Client: The target is elongation factor P, a translation factor from Actinomycetota. Its site consists mostly of strands.

Target: MIEKRSMQFLYRDGADYVFMDDETYDQRNLAPAALGAAAQYLVEQATALILLFGEEVIGVELPAAVELVITETEPGVQGDRVSGARKPATLETGLVVQVPLFIESGERVKVDTRSGDYLSRA

Starting minibinder: SEEEAAEYIAQMEELKAEIEGFLNLRAEVSASGDLSEEEKAALLDAISEKIKGKLDQIKGLKELLAQ

Folding the sequences together gives this model.
Amino acid sequence: MIEKRSMQFLYRDGADYVFMDDETYDQRNLAPAALGAAAQYLVEQATALILLFGEEVIGVELPAAVELVITETEPGVQGDRVSGARKPATLETGLVVQVPLFIESGERVKVDTRSGDYLSRA
Amino acid sequence: SEEEAAEYIAQMEELKAEIEGFLNLRAEVSASGDLSEEEKAALLDAISEKIKGKLDQIKGLKELLAQ
Repeated sequence: MIEKRSMQFLYRDGADYVFMDDETYDQRNLAPAALGAAAQYLVEQATALILLFGEEVIGVELPAAVELVITETEPGVQGDRVSGARKPATLETGLVVQVPLFIESGERVKVDTRSGDYLSRA
Repeated sequence: SEEEAAEYIAQMEELKAEIEGFLNLRAEVSASGDLSEEEKAALLDAISEKIKGKLDQIKGLKELLAQ
């Protein structure tokens, strides 16, 4: 029987991601392989649905969009929007996304967890 | 007993609140501009050990509830 559990990401322990079940407070450590690409969207205290078959983790579901902070990108074009032009920005999780040129380091942005695309300012 | 179970549940909720506090502290340490990378690493490790200890206490309380 497949079960979905709402769990909170607490912190990294070596390679593992330590989660706590929101309802039971049970701890579960997930290896990076269990998370796959989803790991690039996780910050501490974020909630995810963990898919279980018996005791085995078989998947992770994230919200369709998450908010992440840009840690590094080139300075924005002053007071301007350049149609269609984008630049790379590194997020707090290490994920790199293409953003509009007016976006600056330190801004919080929404990112699509399925495509990895920038959606909007948060 | 019913009283013992309620006390264990209350203790687990308190431990969860303490974990949330330590997670907030981890975020503050990570964002600090005043700490060296070595100081950050040491503090983050120490905070994670506190969280792990509290998770172990929760596990123990759940075992008591199951008896």

How do they meet?

Consultant: Two binder helices cover target L10, Y11, M20 and Y25, with polar contacts to target Q8, T24, D26, E44 and Q45. Residues not labelled as the target's are the binder's. All structures and outcomes here are computed predictions, not measurements.

Client: What do K16->Y and L23->I do in the first step?

Consultant: They rank far worse, so the start remains the working design. K16 lies against target M20 and Y25, and L23 against target L10 and Q45. The variant cannot be placed reliably, and either substitution could be responsible.

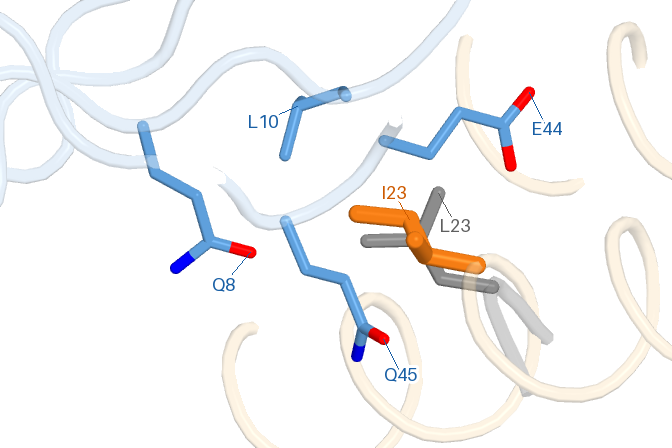
L23->I overlaid on the earlier pose, old side chain gray and new orange, with target Q8, L10, E44 and Q45 in blue. The close-ups each come from a single predicted structure, whose polar contacts are dashed; the text goes by what most predictions agree on, which may be fewer bonds.

Client: And K52->Q, in helix 2?

Consultant: It ranks better and is kept. Lysine only grazes target Y11, whereas glutamine hydrogen-bonds to target Y11 and Q27. Its amide can both donate and accept hydrogen bonds, which probably suits this pair.

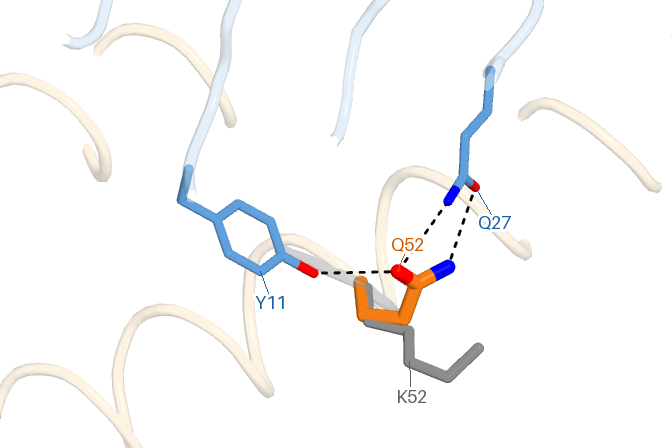
K52->Q with target Y11 and Q27.

Client: What about Q52->Y?

Consultant: That is predicted to be severely damaging, so Q52 stays. No dependable pose emerges. The ring may be too large for the space where glutamine links target Y11 and Q27.

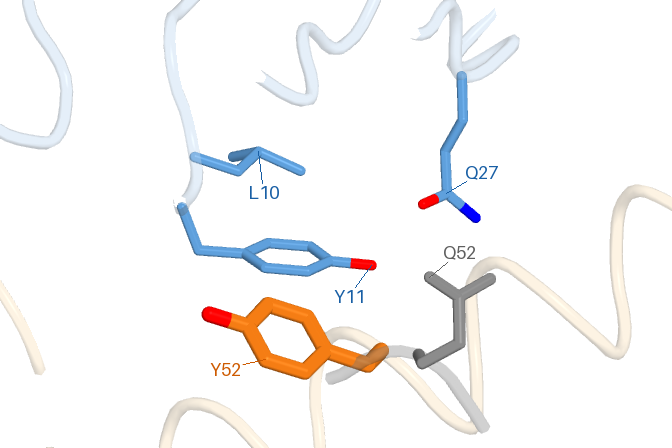
Q52->Y with target L10, Y11 and Q27.

Client: How does I47->L fare?

Consultant: It is computed to be favorable and joins the working design. Neither residue keeps contact with the target, so the interface offers no explanation. Leucine's greater preference for helices might steady helix 2.

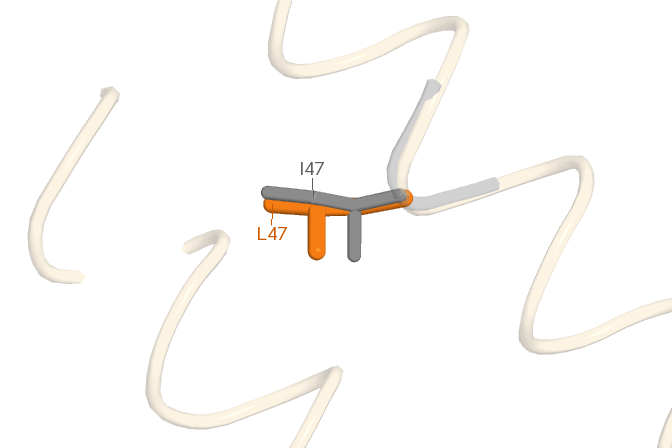
I47->L, with no target residue near enough to draw.

Client: Next, N24->M with L55->F?

Consultant: The pair ranks far worse and is dropped. Methionine gives up N24's hydrogen bond to target Q45. F55 still meets target L10, M20 and Q27, but the binder's M12, K16 and I19 lose touch with target Y25, M20 and L10 respectively, while E20 and R26 gain contacts. The bulkier ring may displace helix 1, though the lost bond could also matter.

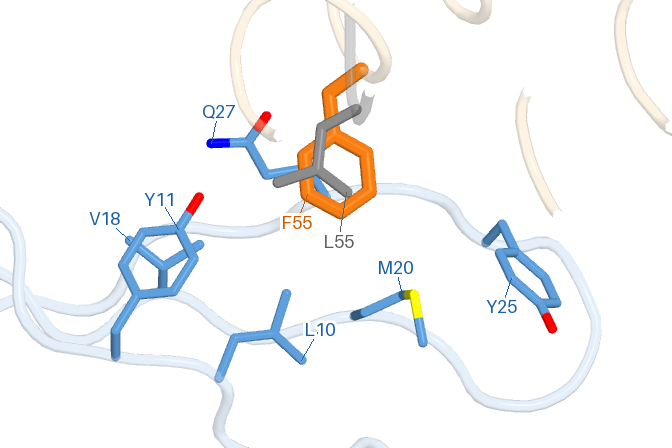
L55->F with target L10, Y11, V18, M20, Y25 and Q27.

Client: What happens with L23->N alone?

Consultant: It is computed to be strongly unfavorable, and leucine stays. Asparagine still touches target L10 and Q45, even adding a hydrogen bond to the former's backbone. That apparently cannot repay the cost of burying a polar amide in place of leucine.

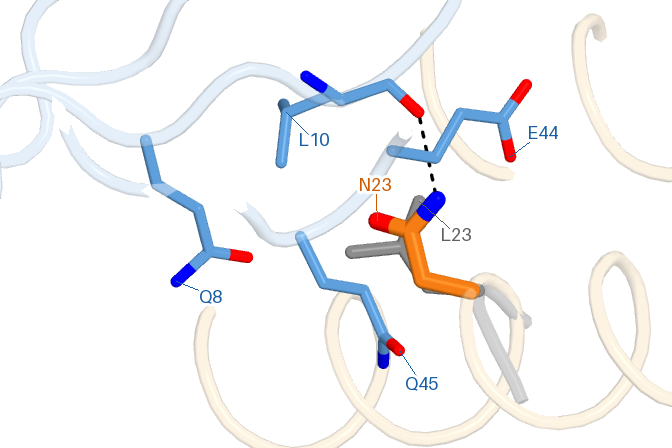
L23->N with target Q8, L10, E44 and Q45.

Client: And L23->E with I58->M?

Consultant: This step ranks far worse and is discarded. L23 normally meets target L10 and Q45, and I58 target Y25, but the variant's placement is uncertain. A negative charge near the target's nonpolar L10 and acidic E44 is a plausible culprit, though not isolated.

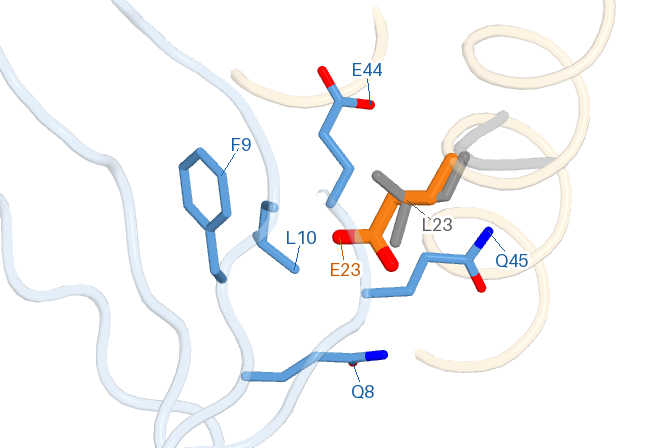
L23->E overlaid on the earlier pose, with target Q8, F9, L10, E44 and Q45.

Client: What of I19->S with L55->F?

Consultant: They are predicted to be highly damaging, and neither is kept. Both original residues rest on target L10, from different helices. Serine may leave a gap while phenylalanine crowds its surroundings, but there is no trustworthy pose to check.

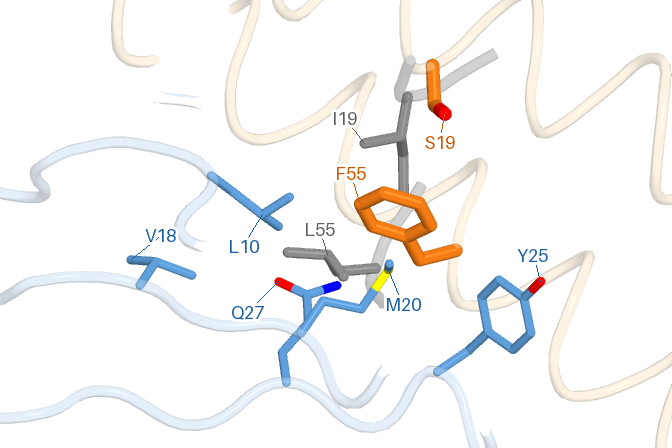
I19->S and L55->F with target L10, V18, M20, Y25 and Q27.

Client: How about I58->L and K62->Q?

Consultant: They rank far worse, leaving the working design unchanged. L58 still touches target Y25. K62 forms a salt bridge with target D26 and a hydrogen bond to the backbone of target T24, while glutamine only hydrogen-bonds to that aspartate. Helix 1 contacts also rearrange, so lost charge and altered shape may both contribute.

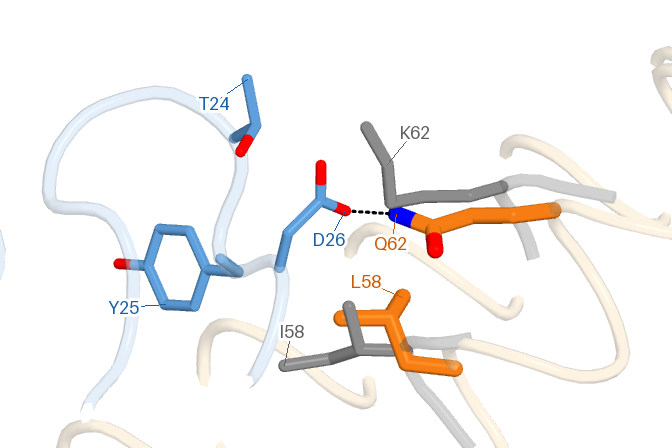
I58->L and K62->Q with target T24, Y25 and D26.

Client: And S48->V with I58->M?

Consultant: The combination is computed to be unfavorable and is set aside. The positions retain their respective contacts with target Y11 and Y25, but Q52 loses its hydrogen bonds and L55 trades target M20 for target Y11. Either substitution might nudge helix 2 out of alignment.

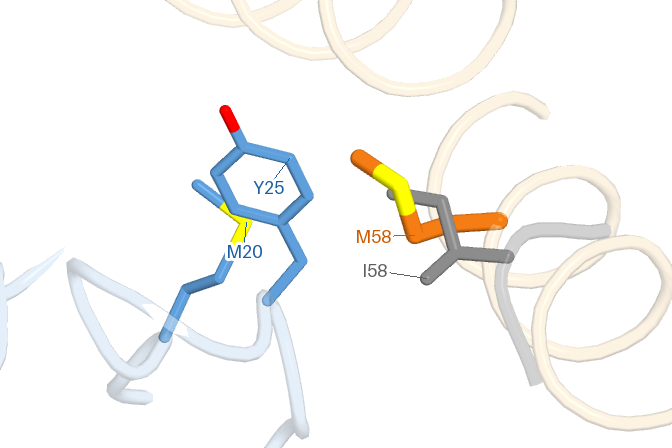
I58->M with target M20 and Y25.

Client: What comes of E13->K and S32->N?

Consultant: They are predicted to be advantageous, and both carry forward. K13 lies against target Y25 as glutamate does, while loop position 32 has no lasting target contact either way. The contacts leave the gain unexplained.

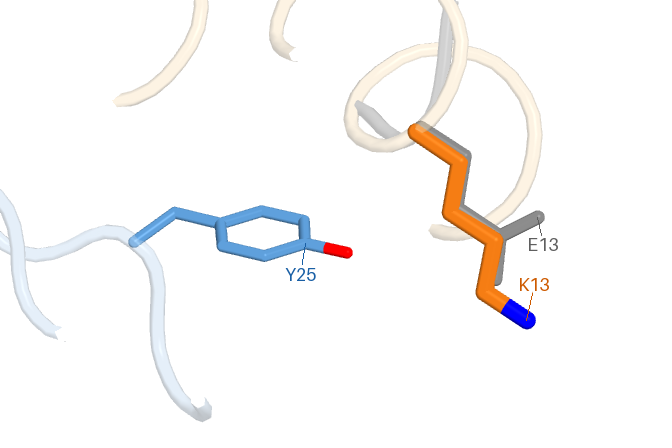
E13->K with target Y25.

Client: Then L23->P with I58->V?

Consultant: That ranks far worse and is not retained. V58 still reaches target Y25, but P23 loses target L10, keeping only target Q45. Proline probably also strains helix 1, although the smaller valine may share the blame.

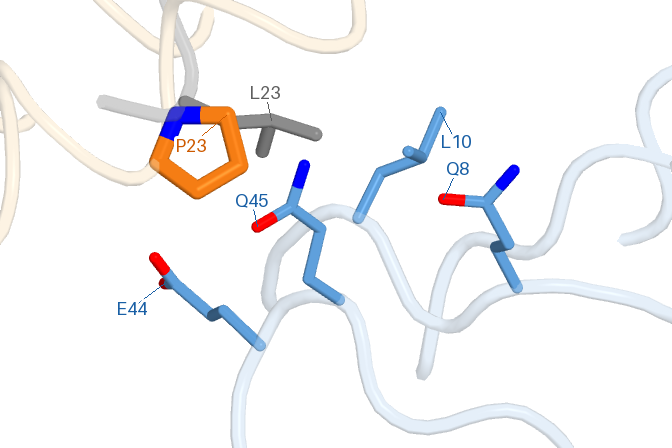
L23->P with target Q8, L10, E44 and Q45.

Client: How do L23->M and S48->D compare?

Consultant: They rank worse, so the working design stands. Methionine preserves leucine's contacts, reaches target E44 and hydrogen-bonds through its backbone to target Q45. D48 stays against target Y11, where shielding a charge from water may be costly. Extra contacts need not mean better predicted binding.

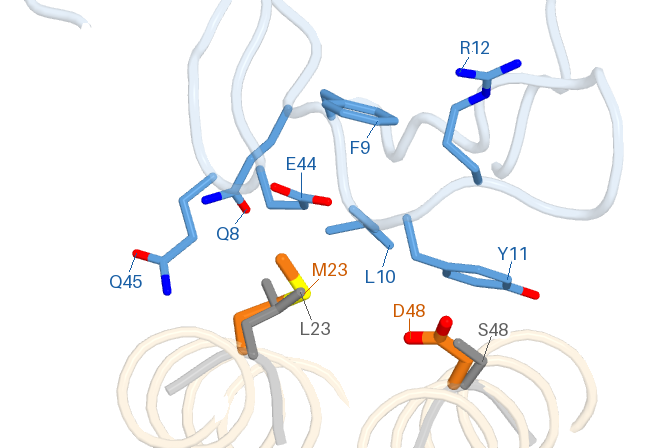
L23->M and S48->D with target Q8, F9, L10, Y11, R12, E44 and Q45.

Client: What about E14->V with L25->Q?

Consultant: This pair ranks better and is adopted. Neither helix 1 position steadily engages the target, before or after, so the benefit may arise within the binder itself.

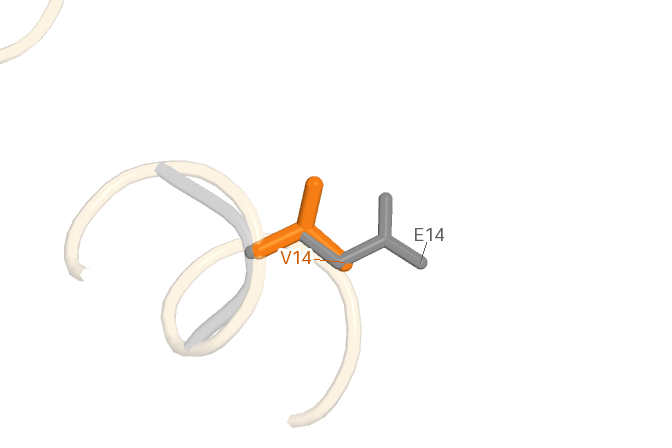
E14->V, with no target residue within drawing range.

Client: And S48->Y?

Consultant: It is predicted to be very damaging, so serine remains. Tyrosine keeps the contact with target Y11 and adds a hydrogen bond to target D13. However, Q52 loses its bonds to target Y11 and Q27, and I19 leaves target L10. The large ring seems to unseat the binder.

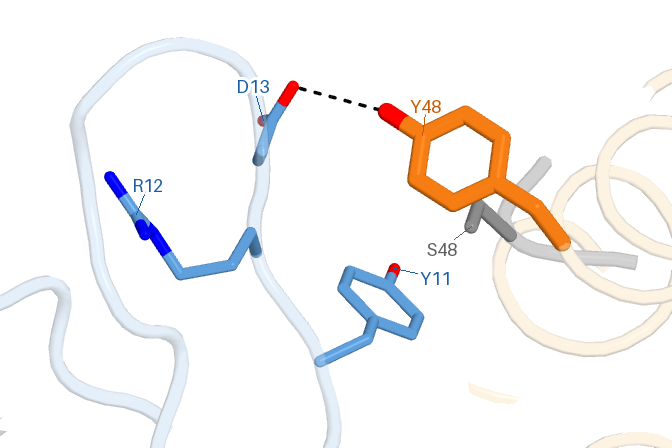
S48->Y with target Y11, R12 and D13.

Client: What do I19->V and R26->M give?

Consultant: They are computed to be strongly unfavorable, and neither carries forward. The shorter valine no longer holds target L10, and neutral methionine forfeits R26's salt bridge to target E44. Either loss could explain the drop.

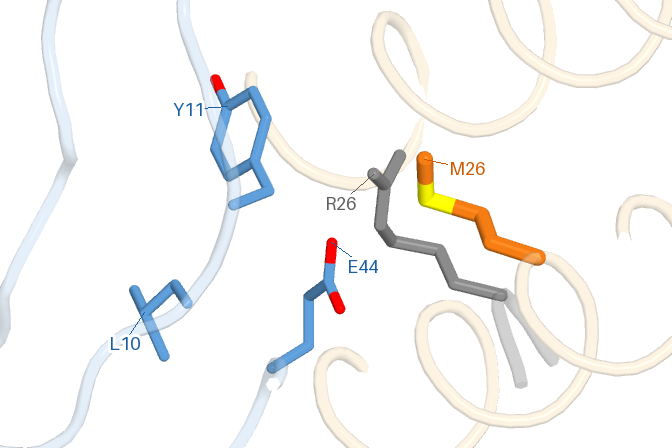
R26->M with target L10, Y11 and E44.

Client: Which design ranks best overall?

Consultant: The one combining E13->K, E14->V, L25->Q, S32->N, I47->L and K52->Q. It ranks far better than the start, with a confidently predicted interface.

Final design: SEEEAAEYIAQMKVLKAEIEGFLNQRAEVSANGDLSEEEKAALLDALSEKIQGKLDQIKGLKELLAQ

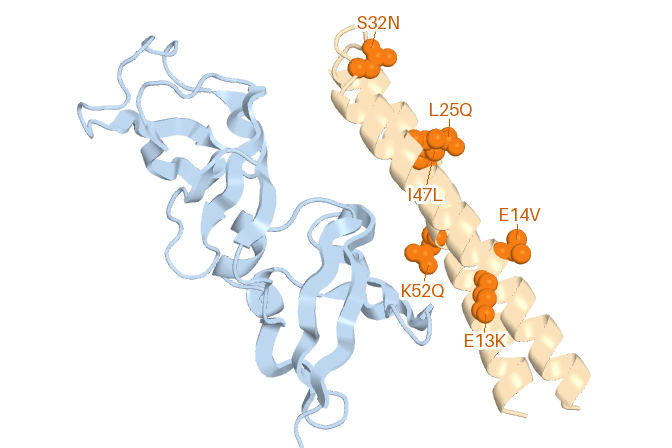
The final complex, target pale blue and binder pale orange, with side chains that differ from the start as orange spheres.

Client: So what does this target want from a binder?

Consultant: The predictions favor an aliphatic center: I19, L23 and L55 around target L10, I51 against target Y11, and I58 against target Y25, which M12 and K16 also cover. Around it they favor glutamine at 52 for target Y11 and Q27, a small serine at 48, and positive R26 and K62 opposite target E44 and D26.

Single substitutions give the clearest warnings: avoid asparagine at 23 and tyrosine at 48 or 52. Paired ones suggest, less certainly, keeping leucine itself at 23 and isoleucine at 58, and not shrinking 19, enlarging 55 or neutralizing 26 or 62. Changes away from the interface can help, but the predictions do not reward a new hydrogen bond that comes at the expense of the existing fit.